Scientist: The target is Suppressor of fused, SUFU: MSTPESATVAFPHNWTADLLKTLPMIAPARQFTYPRQIAGEEDTLARGALLLMVRPPAGGSFLATCALGFTDPSVPSGLFPCPNPDELCAVAGGYAYIIDTLQPERSTHIPLKPVVEVLPVPSHHLLVFTGFHTIYAWGANGQAWHTQRLSWEGIRITGIEGDALHGTGWNMLTDQDVPFTVDLRNGQHQGGGFS

The starting binder is a nanobody: EVQLVESGGRLVRTGGSLRLSCAASGDIVSKIPMGWFRQAPGKEREVVAEIARSKSIPWHADFVKGRFTISRDNAKNTVYLQMNSLKPEDTAVYYCAADLGSPEEGEYDHWGQGTQVTVSS

Here is the predicted structure of the unmutated complex.
């Protein structure tokens, strides 16, 4: 849902990056493919890739090839700054990768399949990821928290008030969207559609 | 108790097509994530395709390479796997699976008995 160009800059960052439509004609000296491995996948690039030319403040530019997770157009792709100004978040068809732009061999694959929404929360220094079942938060020093299951499937964020993230999750047994709150400080929740 | 019953597996020639069906007891197919898995002799079970409840968003494993399509018919409470351009390496028992309440994200807790697909040269 979010795109880098449509949002107010939520976090300062020390890098720049450009989305590329095609591979450069001259192969860059520094190239990295994400993910390095996904269990059960032999050709992670078979579904295509999001291509980025990344320019960190030091160490030289590199090409990041970010494998698409989903090909359905309703699943997002995009580029986001992170609470850590040297990290970049690339979302490629719902697979989200946190890339250390100073040491690009270091990356984290956000454990949501897919990420359906990315929400910067500057007040708490979090980049928040919504999947089908849970919410995951990334801070300046790595994973901040990951909720328990909030929904049989489908999460809608409805707002933030103070330390509370509000949303709804679907309860299959009642066929109702049920409100939840998540404490932005620790990821603990109340309510929701999964019980 | 929810039961999943696969059908449609048979012997086909390389390059052939086959459609697998997974019938579910109860009215669950429109309400939950569903998937197709396969297990070839001597190999671990692997995911072939999944279909979300939300907008019926499909996902296909990398080895599918456009040859298979998962779909759902909510009126018939049935999930399908259309398999085209079959290769001998597609030979496996194919299983239907559903997530009816697994506490772990992405895990499936209900499985069918499997249907054998054999692809000959």
């Amino acid at each position: 849902m979010s795109t880098p160009e449509s949002a107010t800059v939520a976090f300062p960052h020390n890098w720049t990056a450009d989305l590329l439509k095609t591979l450069p004609m001259i192969a860059p000296a520094r190239q990295f493919t994400y993910p390095r491995q996904i269990a059960g996948e032999e050709d992670t690039l078979a579904r295509g890739a999001l291509l980025l030319m990344v320019r960190p403040p030091a160490g030289g530019s590199f090409l990041a090839t970010c494998a698409l997770g989903f090909t359905d157009p309703s699943v997002p792709s995009g580029l986001f700054p992170c609470p850590n100004p040297d990290e970049l978040c690339a979302v490629a068809g719902g697979y989200a990768y946190i890339i250390d732009t100073l040491q690009p061999e270091r990356s984290t694959h956000i454990p949501l399949k897919p990420v359906v929404e990315v929400l910067p929360v500057p007040s708490h220094h979090l980049l928040v990821f919504t999947g089908f079942h849970t919410i995951y938060a990334w801070g300046a020093n790595g994973q901040a928290w990951h909720t328990q299951r909030l929904s049989w499937e489908g999460i809608r964020i409805t707002g933030i008030e103070g330390d509370a993230l509000h949303g709804t999750g679907w309860n299959m047994l009642t066929d109702q969207d049920v409100p939840f709150t998540v404490d932005l400080r620790n990821g603990q929740h109340q309510g929701g559609g999964f019980s | 108790e929810v039961q999943l019953v696969e059908s449609g597996g048979r012997l086909v020639r390389t390059g052939g097509s086959l459609r697998l069906s997974c019938a579910a007891s109860g009215d669950i197919v429109s309400k939950i994530p569903m998937g197709w898995f396969r297990q070839a002799p001597g190999k671990e079970r692997e995911v072939v395709a999944e279909i979300a409840r939300s907008k019926s968003i499909p996902w296909h494993a990398d080895f599918v390479k456009g040859r298979f399509t998962i779909s759902r018919d909510n009126a018939k409470n049935t999930v399908y796997l259309q398999m085209n351009s079959l290769k001998p390496e597609d030979t496996a028992v194919y299983y239907c699976a559903a997530d009816l309440g697994s506490p772990e994200e992405g895990e499936y807790d209900h499985w069918g008995q499997g249907t054998q697909v054999t692809v000959s040269s």

How does it sit on the target?

Colleague: The structures and binding effects are all predictions, with no binder made or tested. Numbering runs sequentially along each chain, without an antibody scheme.

CDR2 supplies much of the interface. Its Ile57 and Trp59 lie against SUFU's Phe70, while its Arg53 and Ser54 make backbone hydrogen bonds to SUFU's Glu153. CDR1 rests on the target's Trp170 and Met172, CDR3 meets His133, Thr134 and Arg149, and the framework reaches the loop around Asp43 and Arg47.

Scientist: Does Leu100Ile, in CDR3, undermine what the starting design already does well?

Colleague: Yes, it weakens predicted binding. Leucine only grazes SUFU's Trp152, yet with isoleucine there is no reliable pose. That light contact doesn't explain the loss, though branching nearer the backbone may disturb the loop.

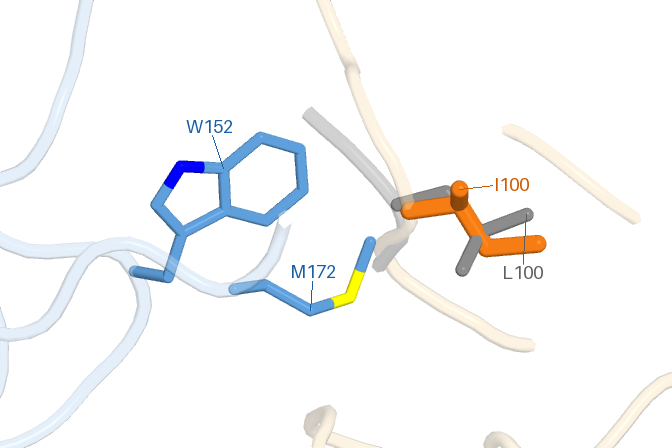
Leu100Ile laid onto the earlier pose, with the old side chain gray, the new one orange, and SUFU's Trp152 and Met172 blue. Dashes in these pictures mark polar contacts in a single prediction; a bond that most other predictions lack is treated as absent in the text.

Scientist: With Arg53Gly in CDR2, would the binder hold on more firmly?

Colleague: No, far less firmly, by the prediction. Arginine lies against SUFU's Trp170 while its backbone bonds to Glu153. The glycine variant has no dependable placement, perhaps because it both removes that packing and loosens the loop.

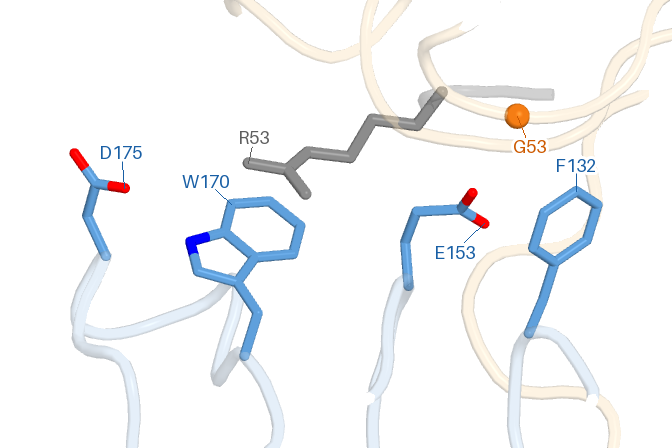
Arg53Gly beside SUFU's Phe132, Glu153, Trp170 and Asp175.

Scientist: Any binding benefit from Ser102Trp, in CDR3?

Colleague: None. It's a large predicted liability. The serine's backbone hydrogen-bonds to SUFU's Arg149, and with tryptophan the binder's position becomes uncertain. The bulky rings may not fit where the backbone must approach so closely.

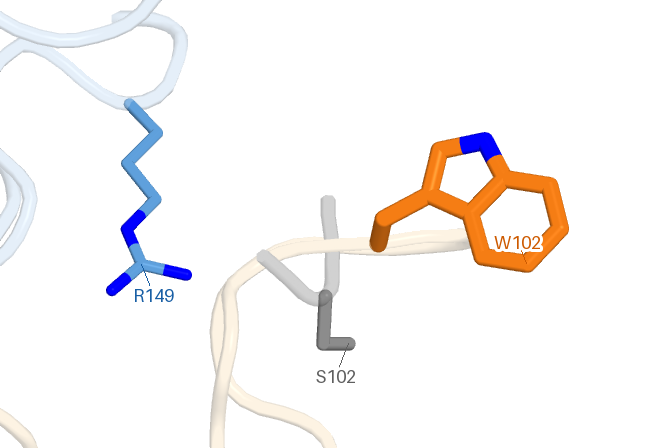
Ser102Trp laid onto the earlier pose, with SUFU's Arg149.

Scientist: Does Ile57Phe, in CDR2, bring about stronger binding than the starting design has?

Colleague: No, modelled binding weakens sharply. Isoleucine nestles against SUFU's Phe70, Asp72 and Val75, whereas phenylalanine yields no convincing complex. Both are hydrophobic, so size and shape probably matter here.

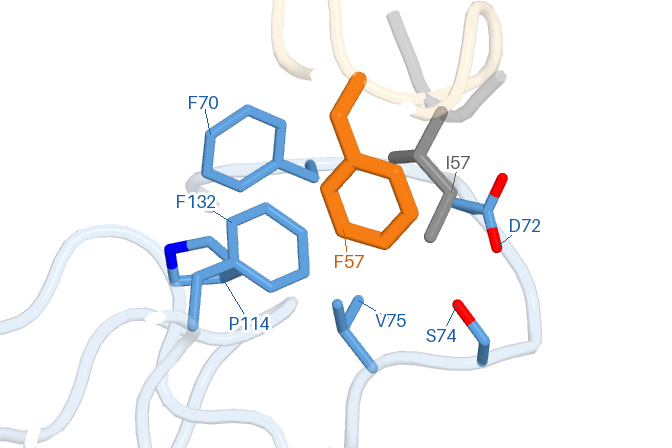
Ile57Phe among SUFU's Phe70, Asp72, Val75 and Phe132.

Scientist: Is the binder improved by Ser102Tyr?

Colleague: It appears not; predicted binding is far worse. The pose that brings this CDR3 backbone to SUFU's Arg149 is no longer reliable. Tyrosine fares like tryptophan, strengthening the suspicion that large rings don't fit.

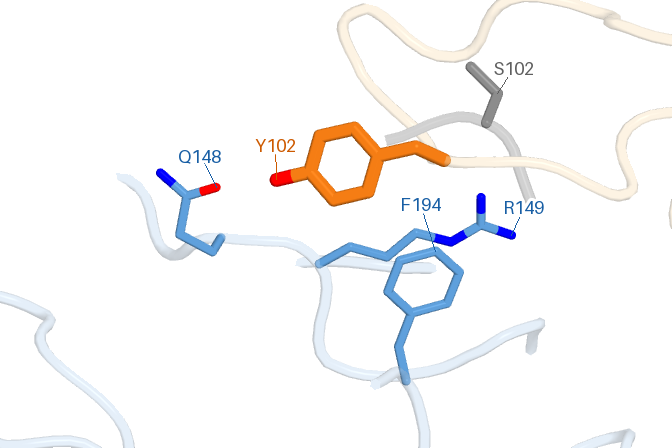
Ser102Tyr laid onto the earlier pose, with SUFU's Gln148, Arg149 and Phe194.

Scientist: Does Gly101Ser, next door in CDR3, undermine the starting design?

Colleague: Yes, severely, in the prediction. Glycine just brushes SUFU's Trp152 and Phe194, and serine leaves the binding mode unresolved. The loop may need a backbone turn that glycine adopts easily, or there may be no room for a side chain.

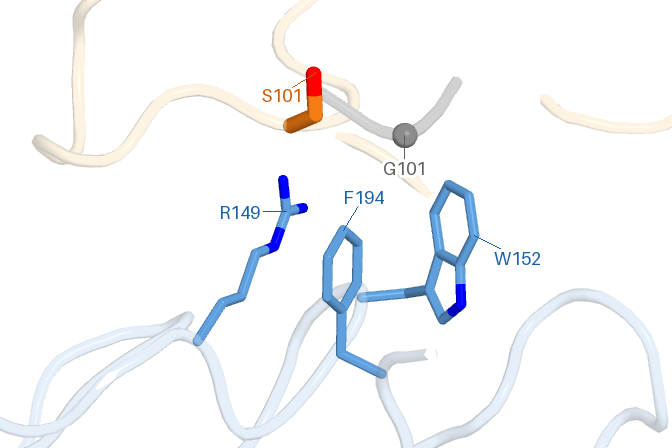
Gly101Ser near SUFU's Arg149, Trp152 and Phe194.

Scientist: Would Arg53Trp give a firmer hold?

Colleague: No, a much weaker one is expected. Tryptophan could in principle replace arginine's packing against SUFU's Trp170, but no trustworthy pose emerges. Bulk alone seems insufficient. Arginine's flexibility, or its positive charge near the target's Glu153, may count.

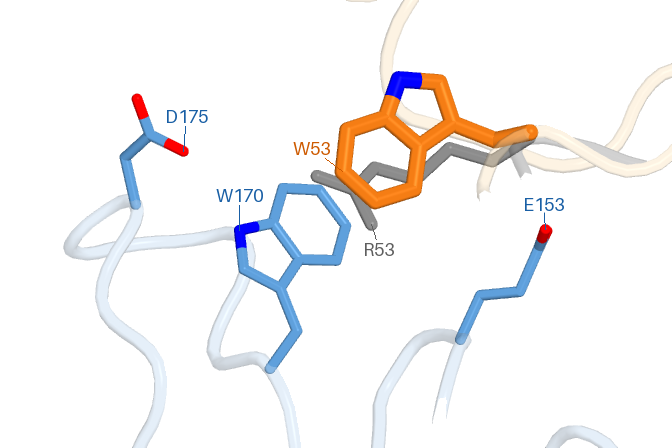
Arg53Trp with SUFU's Glu153, Trp170 and Asp175.

Scientist: Is there any benefit from Arg53Asn?

Colleague: None. The computed penalty is large, and the binder can't be placed with confidence. Asparagine is polar but uncharged, and probably too short to cover SUFU's Trp170 as arginine does.

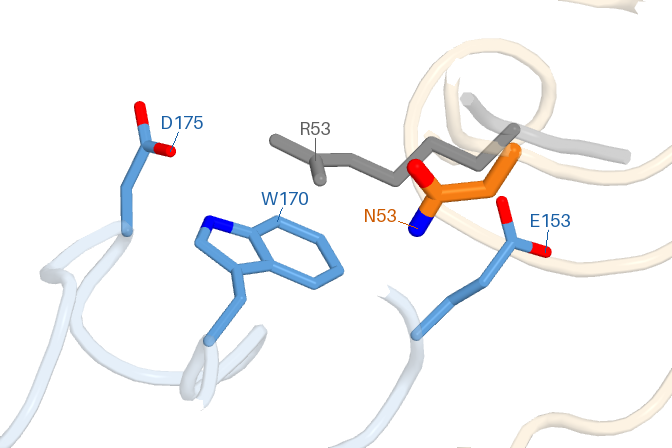
Arg53Asn laid onto the earlier pose, beside SUFU's Glu153, Trp170 and Asp175.

Scientist: Does Trp59Asp, in CDR2, produce stronger binding?

Colleague: No, predicted binding falls steeply. Tryptophan spans SUFU's Arg47, Phe70 and Lys113 and hydrogen-bonds to the backbone of Gly69. Aspartate gives no settled pose. Its charge might suit the basic neighbours, but apparently can't replace a broad ring that also donates a hydrogen bond.

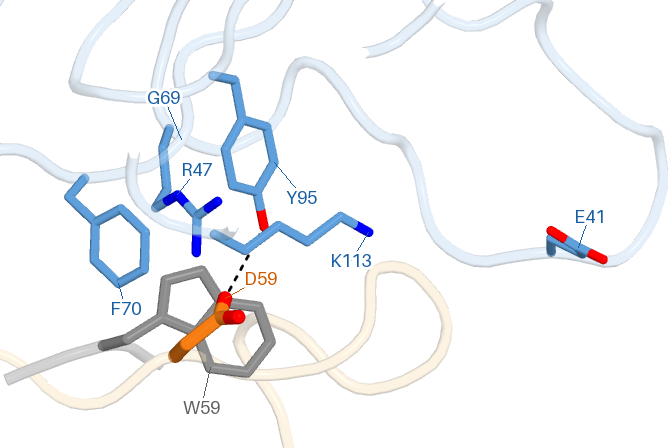
Trp59Asp amid SUFU's Arg47, Gly69, Phe70, Tyr95 and Lys113.

Scientist: Is the starting design improved by Pro33Ala, in CDR1?

Colleague: It appears so, with a large predicted gain. Proline skims SUFU's Trp152 and Glu153, alanine skims only Glu153, and the binder's Lys31 stops packing against the target's Trp170. Those contacts don't account for the gain. Removing proline's ring may let the backbone settle more comfortably. This is now the best design so far, and Ala33 carries forward.

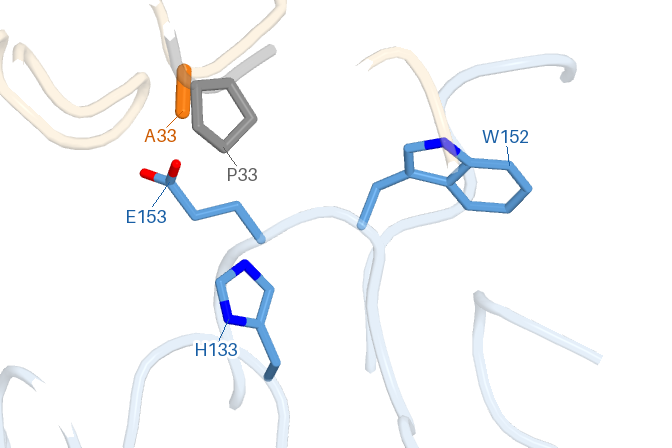
Pro33Ala near SUFU's His133, Trp152 and Glu153.

Scientist: Does Glu105Pro, in CDR3, undermine what that design does well?

Colleague: No, it builds on it, with better predicted binding. In the Ala33 design, glutamate makes only glancing contact with SUFU's Arg149. Proline sits against His133, Thr134 and Arg149, and may steady the loop.

Elsewhere, the binder's Arg53 gains packing against SUFU's Glu153. The binder's Glu50 and Trp59 lose their contacts with the target's Lys113, and its Pro58 leaves the target's Asp72. The gains seem to outweigh these losses, and Pro105 stays.

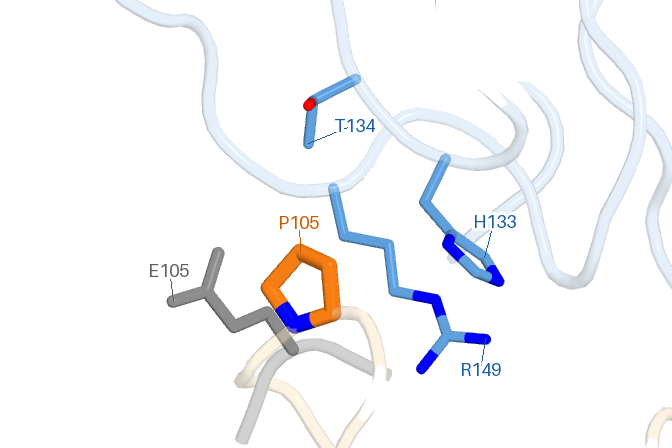
Glu105Pro beside SUFU's His133, Thr134 and Arg149.

Scientist: With Ser54Ile added in CDR2, would the binder hold on more firmly?

Colleague: Yes, more firmly, as modelled. Serine hydrogen-bonds to SUFU's Glu153 through both side chain and backbone. Isoleucine keeps the backbone bond and presses against Phe132 and Glu153, suggesting that covering the aromatic ring is worth more than the hydroxyl's bond.

The binder's Glu50 and Trp59 also regain SUFU's Lys113, its Lys31 replaces its Ile32 against the target's Met172, and its Arg53 gives up the packing against Glu153. Ile54 joins Ala33 and Pro105 in the best design so far.

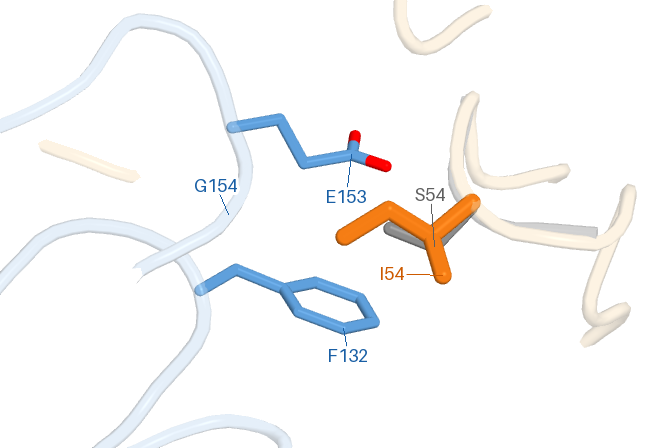
Ser54Ile with SUFU's Phe132, Glu153 and Gly154.

Scientist: Any binding benefit from Trp59Met on that design?

Colleague: None. It's a serious predicted liability. Methionine does lie against SUFU's Arg47, Gly69, Phe70 and Tyr95. But tryptophan in this design hydrogen-bonds to Tyr95 and the Gly69 backbone, and touches Lys113. All of that goes, as does the salt bridge from the binder's Glu50 to Lys113. Taken with the aspartate variant, this suggests the site favors a broad ring with a hydrogen-bond donor.

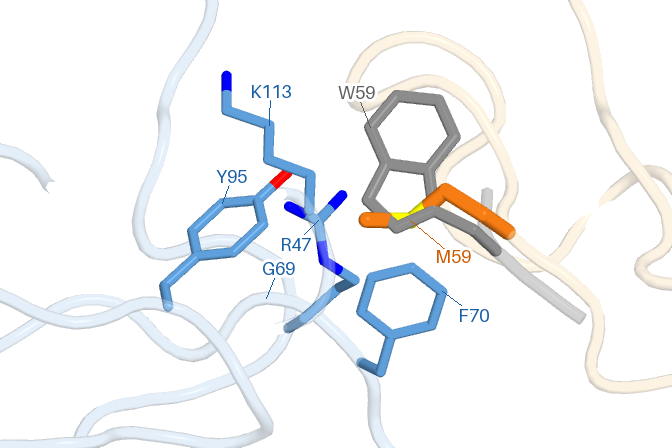
Trp59Met among SUFU's Arg47, Gly69, Phe70, Tyr95 and Lys113.

Scientist: Does Arg53Asn strengthen binding when made on the best design so far?

Colleague: No, computed binding again weakens greatly. Arginine here hydrogen-bonds to SUFU's Glu153 through both backbone and side chain, and still covers Trp170. Asparagine leaves the pose in doubt, so the improvements elsewhere don't seem to make arginine dispensable.

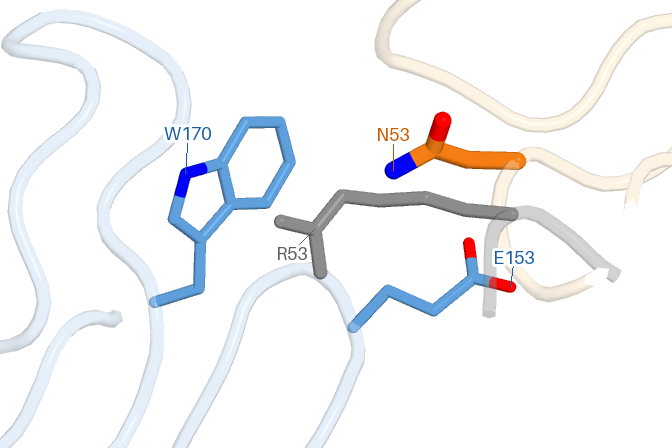
Arg53Asn next to SUFU's Glu153 and Trp170.

Scientist: Is the binder improved by Asp99Ser, in CDR3?

Colleague: It appears not; predicted binding worsens. Aspartate forms a salt bridge with SUFU's Arg149, while neutral serine finds no lasting contact. The binder's Glu50 and Trp59 also lose the target's Lys113. Since that happens with the favorable Glu105Pro too, the missing charge pair at Arg149 is the likelier cause.

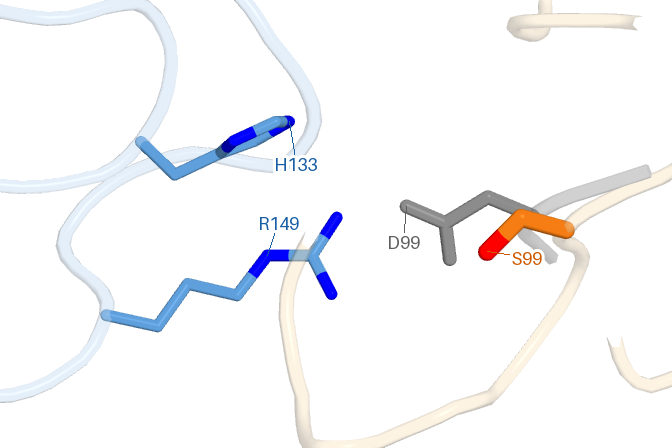
Asp99Ser near SUFU's His133 and Arg149.

Scientist: Does Ile57Asn undermine the best design so far?

Colleague: Yes, predicted binding drops a long way. Isoleucine's fit against SUFU's Phe70, Asp72 and Val75 gives way to an uncertain pose. Asparagine is similar in size but polar, and phenylalanine is hydrophobic but larger, so this patch seems to need both a nonpolar surface and a compact shape.

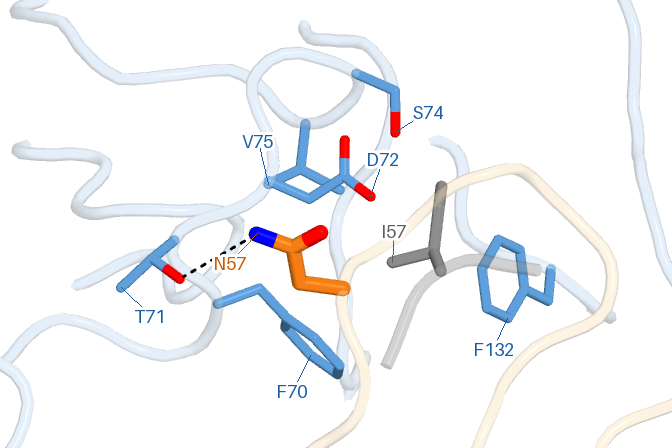
Ile57Asn beside SUFU's Phe70, Asp72, Val75 and Phe132.

Scientist: Which design ranks highest overall?

Colleague: The one combining Pro33Ala, Ser54Ile and Glu105Pro. It is predicted to bind far better than the start, with a confidently modelled interface. Its sequence is: EVQLVESGGRLVRTGGSLRLSCAASGDIVSKIAMGWFRQAPGKEREVVAEIARIKSIPWHADFVKGRFTISRDNAKNTVYLQMNSLKPEDTAVYYCAADLGSPEPGEYDHWGQGTQVTVSS

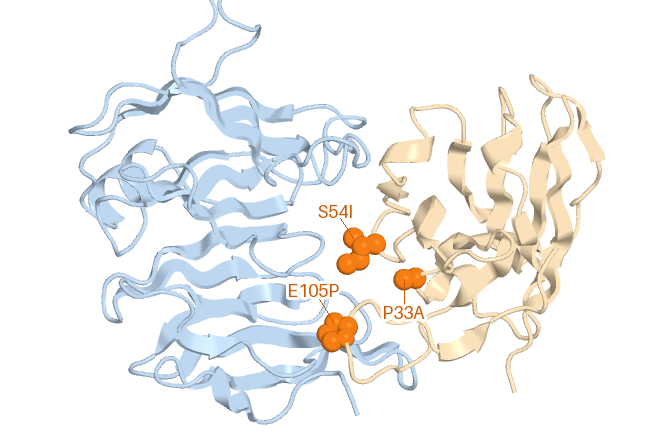
The whole final complex, with SUFU pale blue, the binder pale orange, and the side chains of its Ala33, Ile54 and Pro105 as orange spheres.

Scientist: So what does this target want from a binder?

Colleague: The predictions favor an interface carried by CDR2. Position 53 prefers arginine, long enough to lie on SUFU's Trp170 while bonding to Glu153. Positions 54 and 57 suit branched hydrophobic side chains, the first against the target's Phe132 and the second against its Phe70 and Val75. Position 59 prefers tryptophan, which covers SUFU's Arg47 and Phe70 and hydrogen-bonds to Gly69 and Tyr95.

In CDR3, they favor a negative charge at 99 facing SUFU's Arg149, leucine at 100 against its Met172, the small glycine and serine at 101 and 102, and proline at 105 against its His133. In CDR1, alanine at 33 is strongly preferred to proline despite hardly meeting the target.

They argue against large aromatics at 102, phenylalanine or asparagine at 57, removing the charge at 99, and replacing Arg53 or Trp59. Lightly touching positions also deserve care, since even Leu100Ile and Gly101Ser cost predicted binding.